Q: The target is acetone carboxylase from Planosporangium, possibly a single domain of it: MLIKTTSCDVGVRIDLSCDSCDLLFLPRPSTPQVLSAVWKAAAARGWKATEPGPRGRHYCPACADLLAGGRVAEVVEPEAYPRKSA

The starting binder is a nanobody, numbered sequentially along its chain: QVQLQESGGGLVQAGGSLRLSCAASGTISSILGMGWYRQAPGKERELVAGIFRNGYEEYADSVKGRFTISRDNAKNTVYLQMNSLKPEDTAVYYCAVPELLSAPYFEYKFYWGQGTQVTVSS

Computed backbone of the complex, before any changes:
């Protein structure tokens, strides 16, 4: 779920959550508060969507992999924080 | 760690029913969902049905209207009710779960059951 909220108290806020497990995507503070920028950051981290933009369903990497049949996620990757940004 | 135990497979005539169970134990609070998969000889493993932590359900088109996934959170068990079984449903059925290892880094690991055979005779 990718949602833009505008409020007098907090201004513009972009929220991304997994439509199947509710896991939140937490963008870095340097990420602009616009839909395309937040999604680009999430997609670089393996998030998937059924269609471009806010209308489709959005899935965290684990749930996307479960829906795709679990073909590539059985291997535990030894990841410290990524050495390369996407 | 998550351990999975499948049960409920067997031999059944076409048109019959079976109920599969998958019981999870271990670090179950970190499980994001549970899926049933099947693999027939000479075919790739495919998702049959999934039930996710927030209650979202997904089904393969070939089983919609015949199979129902459900969950008992008190027992940490997921069920697959299979009705109107066809010979094409013959496969080894596996349950699998993704365990969340790190929320900030979106790290996860899949755990697979041993599999249970379902054979549908004509």
């Amino acid at each position: 779920m990718l949602i833009k909220t505008t409020s007098c108290d907090v201004g513009v806020r972009i929220d991304l959550s997994c439509d199947s497990c509710d896991l939140l995507f937490l963008p870095r503070p340097s990420t602009p508060q616009v839909l395309s920028a937040v999604w680009k950051a999430a997609a670089a981290r393996g998030w998937k969507a059924t269609e471009p933009g806010p209308r489709g369903r959005h899935y965290c990497p684990a749930c996307a992999d479960l829906l795709a049949g679990g073909r590539v996620a059985e291997v535990v990757e030894p990841e410290a924080y990524p050495r390369k940004s996407a | 760690q998550v351990q999975l135990q499948e049960s409920g497979g067997g031999l059944v005539q076409a048109g019959g029913s079976l109920r599969l169970s998958c019981a999870a134990s271990g670090t179950i609070s970190s499980i994001l969902g549970m899926g049933w998969y099947r693999q027939a000889p000479g075919k790739e493993r495919e998702l049959v049905a999934g039930i996710f932590r927030n209650g979202y359900e997904e089904y393969a088109d070939s089983v919609k209207g015949r199979f129902t996934i459900s969950r008992d959170n008190a027992k940490n068990t997921v069920y697959l009710q299979m009705n109107s079984l066809k010979p094409e449903d013959t496969a080894v059925y596996y349950c699998a779960v993704p365990e969340l290892l790190s929320a900030p880094y979106f790290e996860y690991k899949f755990y697979w059951g041993q599999g249970t055979q379902v054979t549908v005779s004509s």

A: Every structure and outcome here is a computed view of the interface, not a laboratory measurement.

Q: What does P98A do in the binder's CDR3?

A: It ranks about level with the starting design, which remains the running best. Proline and alanine both rest against target L66, so a small nonpolar side chain seems sufficient, even without proline's rigid ring.

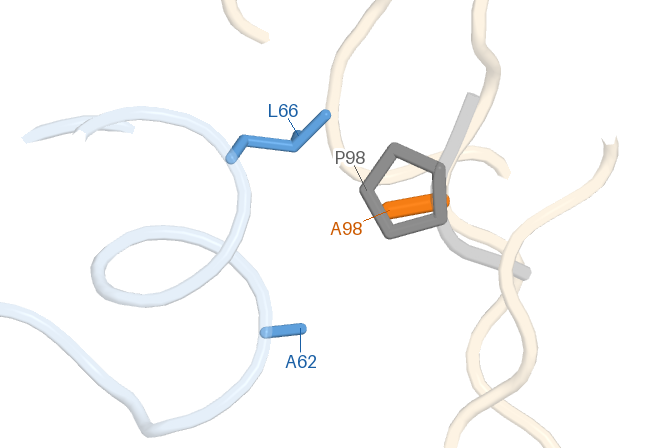
P98A near target A62 and L66, with the old side chain in gray, the new one in orange and target residues in blue. The close-ups each come from a single predicted structure, whose polar contacts are dashed; the text counts only contacts that most of the models share.

Q: And F52Y, in CDR2?

A: This variant is predicted to bind worse and is dropped. F52 nestles among target S20, C63, L66 and L67. The tyrosine variant cannot be placed reliably, but a plausible inference is that this largely nonpolar patch has no room or partner for an added hydroxyl.

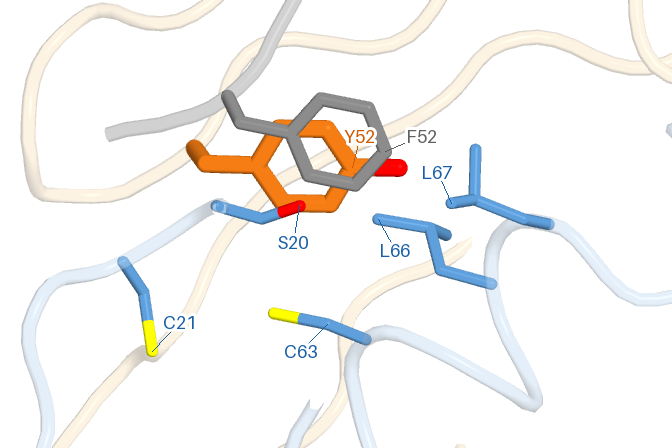
F52Y with target S20, C21, C63, L66 and L67.

Q: How does Y108M fare in CDR3?

A: It ranks far worse. Y108 lies against target P61, A62 and D65 and hydrogen-bonds to D65. Methionine offers neither the flat ring nor the hydroxyl, which may be why no dependable pose emerges. Tyrosine stays.

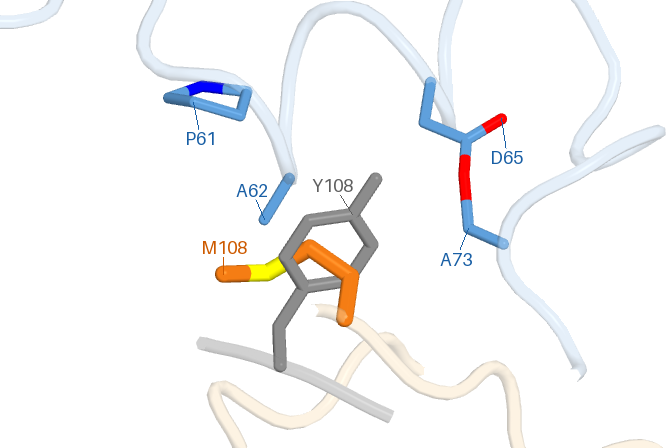
Y108M overlaid on the earlier design's pose, with target P61, A62, D65 and A73.

Q: What about Y56S in CDR2?

A: Predicted affinity hardly moves, and the edit is not kept. Y56 contacts target S20 and R57 and hydrogen-bonds to Y59, while serine only grazes D19 and S20. The tyrosine's contacts apparently contribute little.

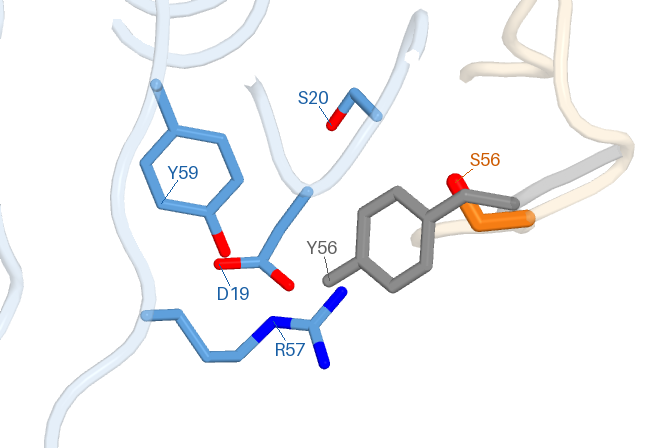
Y56S with target D19, S20, R57 and Y59.

Q: Suppose G33S in CDR1 comes with A103I, Y108W and F110Y in CDR3?

A: Together they are expected to reduce affinity sharply, so the starting design stands. Binder G33 and A103 only brush target L66 and L23, respectively, whereas Y108 hydrogen-bonds to D65 and F110 covers D65, L66 and G70. The variant has no trustworthy pose. Losing Y108 again is a reasonable suspicion, but every edit adds bulk and none can be singled out.

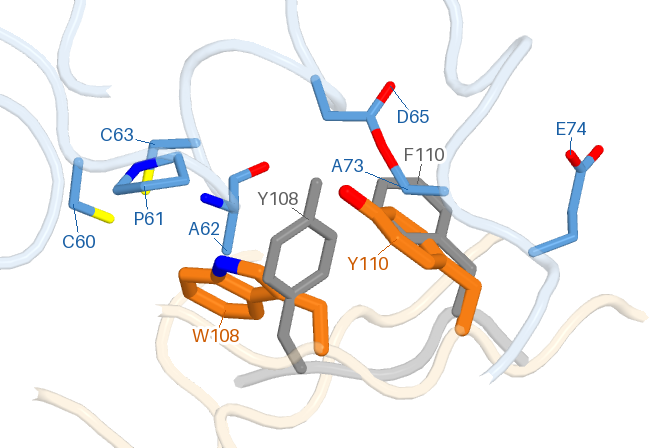
Y108W and F110Y overlaid on the earlier design's pose, with target P61, A62, D65 and neighbors.

Q: Does the charge reversal K109E in CDR3 matter?

A: The rank is essentially unchanged, and lysine stays. It skims target A73 and E74, while glutamate finds no lasting contact. Binder F110 and W112 also lose touch with target G70, suggesting that this edge of the interface is dispensable.

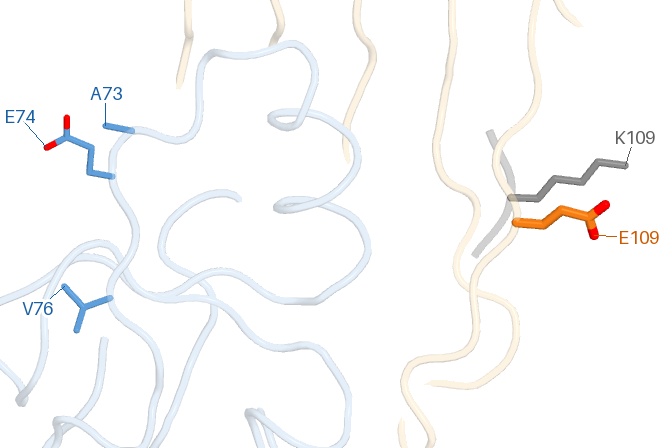
K109E with target A73, E74 and V76.

Q: What comes of M34S in CDR1?

A: It ranks better and becomes the running best. Both side chains only lightly touch target L66, so the local contacts do not explain the gain. The backbone of binder P104 gains a hydrogen bond to target R45, hinting at an indirect effect on how the loops sit.

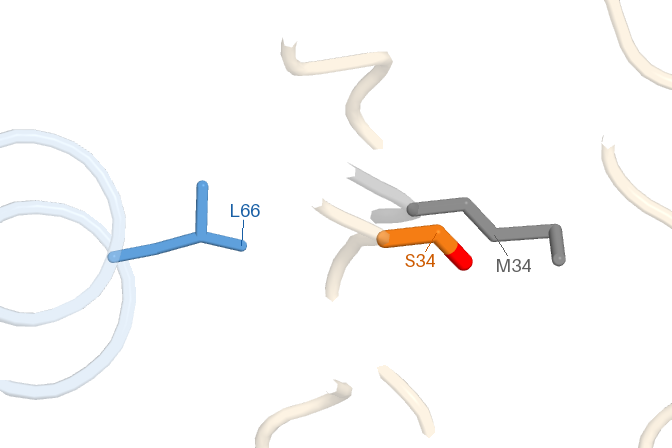
M34S beside target L66.

Q: With S34 in place, what does F110K do in CDR3?

A: It is expected to reduce affinity and is set aside. F110 lies against target D65, L66 and G70. Lysine keeps D65 and L66, adding a salt bridge to D65 and a hydrogen bond to its backbone, and binder R53 gains a hydrogen bond to the backbone of target C21. These favorable-looking contacts leave the decline unexplained.

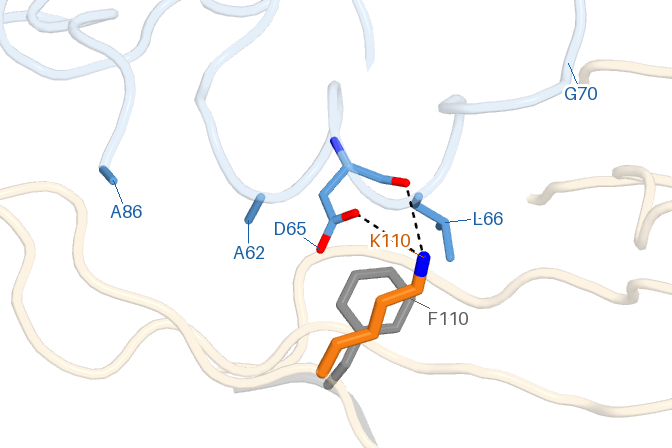
F110K with target A62, D65, L66, G70 and A86.

Q: Back in CDR1, how about S34G?

A: The variant ranks far worse, so serine remains. S34 makes only glancing contact with target L66, yet with glycine the complex cannot be modelled with confidence. Glycine's backbone freedom may unsettle the base of the loop.

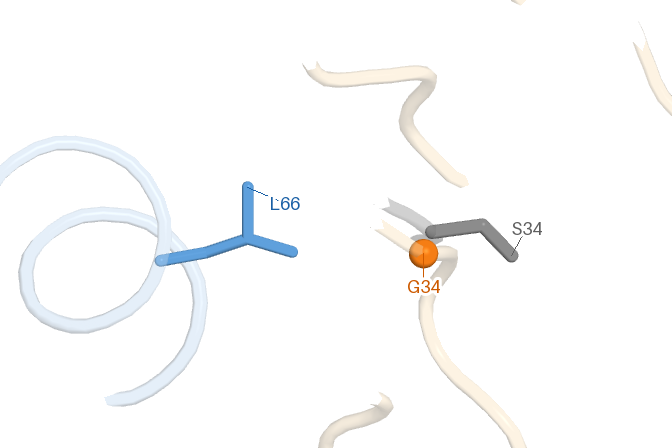
S34G beside target L66.

Q: What happens with E58Y in CDR2 plus P98A, A103E and F106Q in CDR3?

A: The combination is predicted to bind better, and all four edits enter the running best. Y58 meets target L67 as glutamate did, with a ring that should suit leucine. A98 keeps target L66 but loses proline's contact with A62. E103 grazes target L23 and L26, where alanine had no stable contact. F106 lay across target L23, F25, R45, W47 and P61; Q106 instead contacts L23 and L26 and hydrogen-bonds to the backbone of L24.

Elsewhere, binder R53 gains a hydrogen bond to the target's C21 backbone, while binder Y56, L100 and P104 lose their links to target R57, L23 and R45, respectively. No single edit can take the credit.

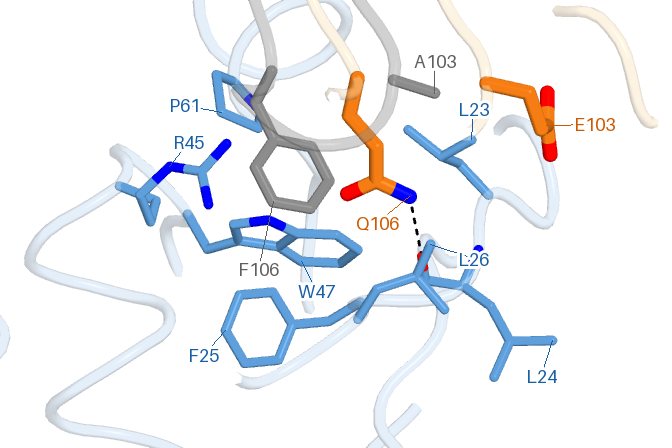
F106Q and A103E with target L23, L24, F25, L26, R45, W47 and P61.

Q: And Y58H in CDR2?

A: It makes no real difference to the rank, so Y58 is retained. Either ring sits against target L67, which suggests the contact does not need tyrosine's size or hydroxyl.

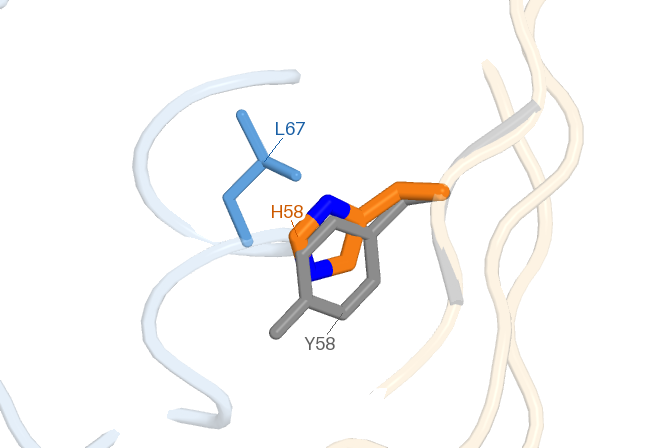
Y58H beside target L67.

Q: How do L32F and G35R in CDR1, N54V in CDR2 and P104G in CDR3 fare together?

A: They are predicted to bind far worse and are discarded. Binder L32 contacts target C21, while G35 and P104 just brush L66 and L26, respectively. Binder N54 fits against target S20 through D22, hydrogen-bonding to D22 and to the backbones of D19 and S20. Valine's side chain cannot hydrogen-bond, and arginine adds much bulk where glycine was. Either could hurt, but with no reliable pose and no edit isolated, the cause stays open.

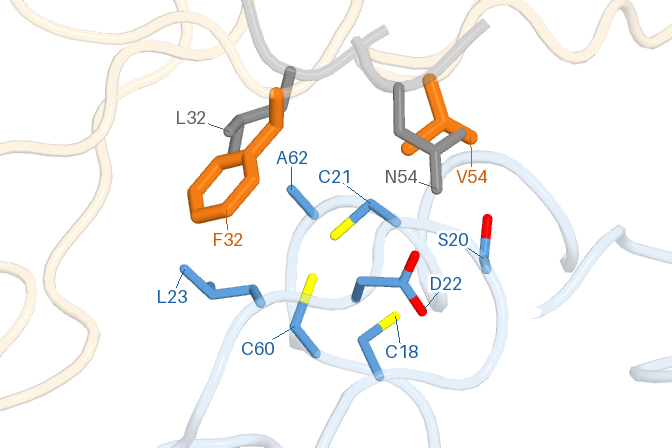
N54V and L32F with target S20, C21, D22, A62 and neighbors.

Q: What does S34W do in CDR1?

A: It ranks about the same, and serine is kept. Tryptophan also just grazes target L66, while binder framework residue Y37 loses its packing against that leucine. Size alone cannot explain position 34, since serine outranks methionine yet ties with tryptophan. Glycine's failure looks more like a backbone effect.

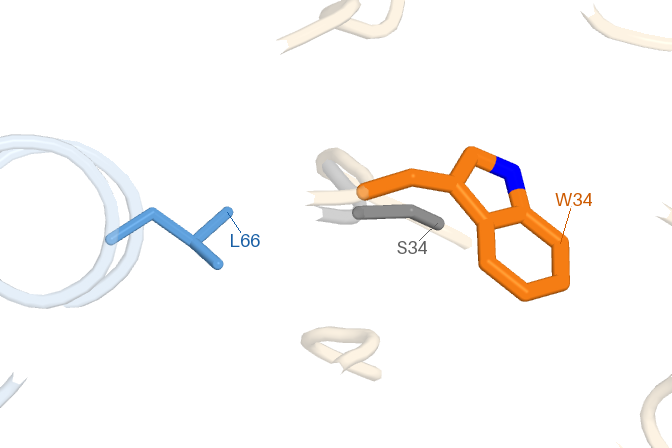
S34W beside target L66.

Q: And L32N in the same loop?

A: Predicted affinity falls, so leucine stays. Asparagine keeps the contact with target C21 and adds A62, but the interface shifts. Binder Y37 stops packing against target L66 and G69, which binder L47 picks up; binder A98 loses L66, and Y58 reaches target G70. A polar amide may suit the nonpolar C21 and A62 side chains less well than leucine does.

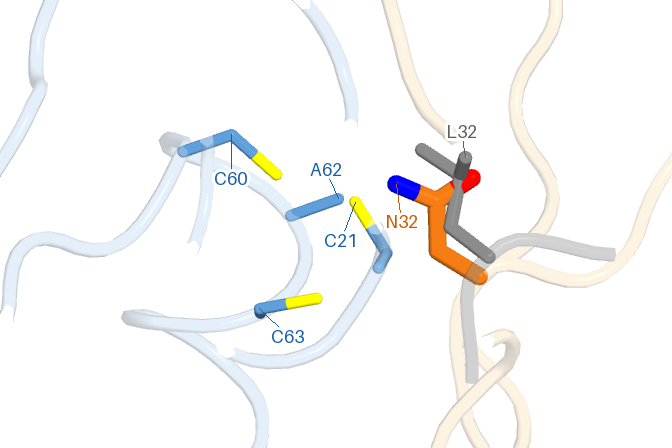
L32N with target C21, C60, A62 and C63.

Q: What about shortening the CDR3 glutamine with Q106N?

A: Little change in binding is predicted, and Q106 remains. Asparagine preserves the L23 contact and the L24 backbone hydrogen bond on the target, trades L26 for W47 and P61, and hydrogen-bonds to W47. Binder L100 and E103 settle against target L23, and the P104 backbone bonds to R45 again. Either amide seems adequate, and the extra contacts bring no evident gain.

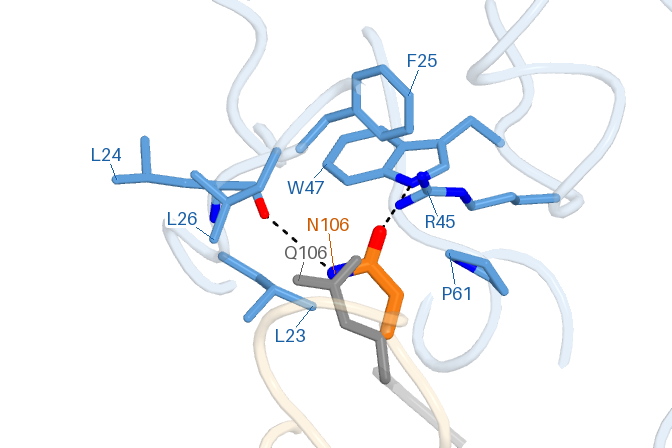
Q106N with target L23, L24, L26, W47, P61 and neighbors.

Q: How does A96D fare at the start of CDR3?

A: It ranks worse and is not kept. Alanine scarcely reaches target L66, whereas aspartate presses against it, probably a costly place for a charge. Binder Y108 and F110 gain contacts with target L23 and A62, respectively, while Y37 loses G69.

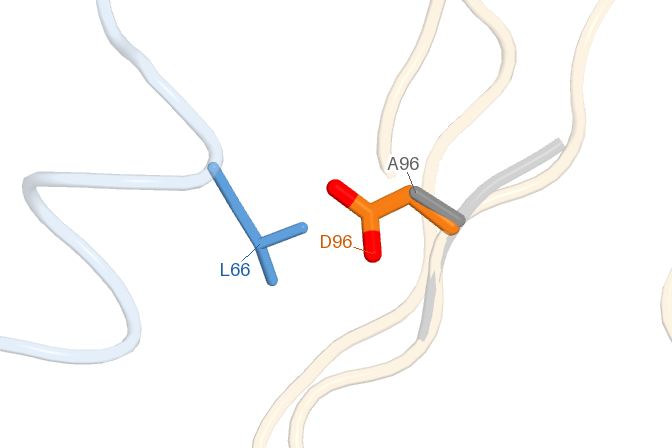
A96D beside target L66.

Q: What does F110K do on the current running best?

A: Here it is expected to enhance affinity, and it is carried forward. Like phenylalanine, lysine lies along target D65 and L66, and it adds a salt bridge to D65. Binder L32 gains target A62, while Y37 loses G69. The salt bridge also formed when this edit ranked worse, so it cannot be the whole explanation. The outcome evidently depends on the background, which now includes Y58, A98, E103 and Q106.

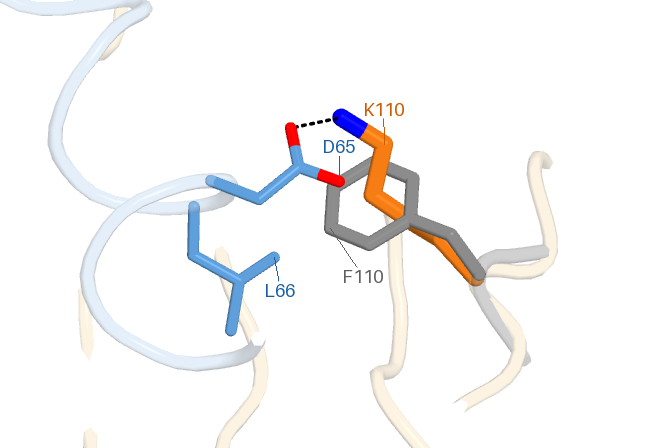
F110K with target D65 and L66.

Q: And Y56N and Y58H in CDR2, with E99R and Y105D in CDR3?

A: The variant ranks about even with the running best, which stands. N56 only skims target D19 and S20, where tyrosine packed against S20, and H58 keeps target L67. Neither residue at binder position 99 holds a contact, and D105 lacks the backbone hydrogen bond that Y105 makes to target R45. Binder N54 gains a hydrogen bond to the target's S20 backbone, while L32 loses A62. These positions look tolerant, though opposing effects could cancel.

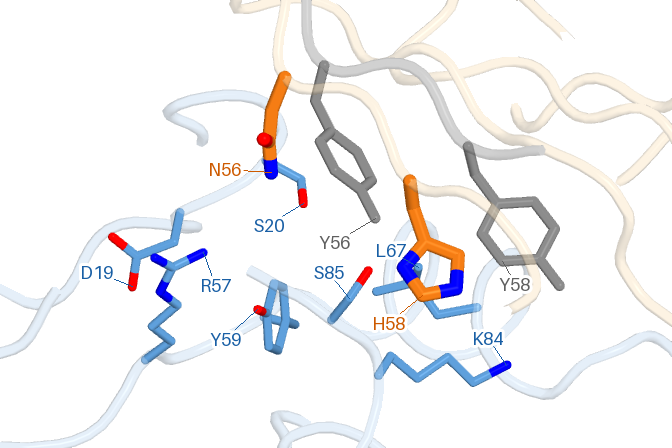
Y58H and Y56N with target D19, S20, R57, Y59, L67 and neighbors.

Q: Which design is best overall?

A: The one carrying M34S, E58Y, P98A, A103E, F106Q and F110K. It ranks far better than the start, and its interface is predicted with confidence.

Its sequence is: QVQLQESGGGLVQAGGSLRLSCAASGTISSILGSGWYRQAPGKERELVAGIFRNGYEYYADSVKGRFTISRDNAKNTVYLQMNSLKPEDTAVYYCAVAELLSEPYQEYKKYWGQGTQVTVSS

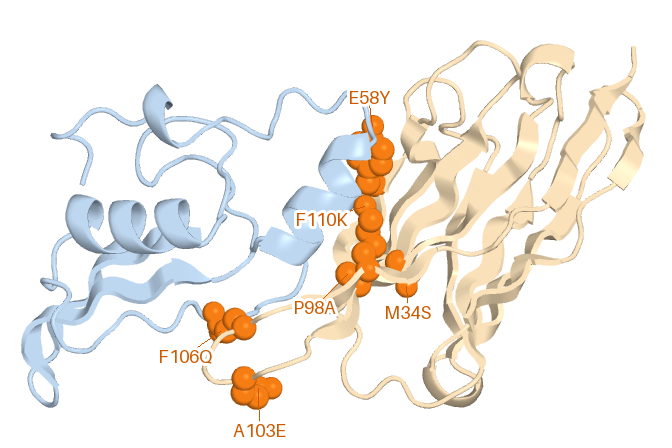
The final complex, with the target in pale blue, the binder in pale orange and side chains that differ from the start as orange spheres.

Q: What does this target want from a binder?

A: The predictions favor nonpolar cover for the target's helical C63, L66 and L67, with polar partners around it. Binder F52 sits at the center, flanked by L47, a ring at 58 and a small nonpolar residue at 98, while Y37 hydrogen-bonds to the L66 backbone. Target D65 is best met by binder Y108 and, in the final background, K110.

Along the target's D19 to L26 loop, the favored design has leucine at binder position 32, hydrogen bonds from R53 and N54, and an amide at 106 that reaches the L24 backbone. The cases for R53 and N54 rest mainly on their modelled contacts. Serine suits binder position 34, and positions 56 and 109 appear forgiving.

The predictions argue against tyrosine at binder position 52, replacing Y108, glycine at 34, asparagine at 32 and aspartate at 96. They also show that added contacts need not improve a design, and that an edit's value can reverse when the rest of the binder changes.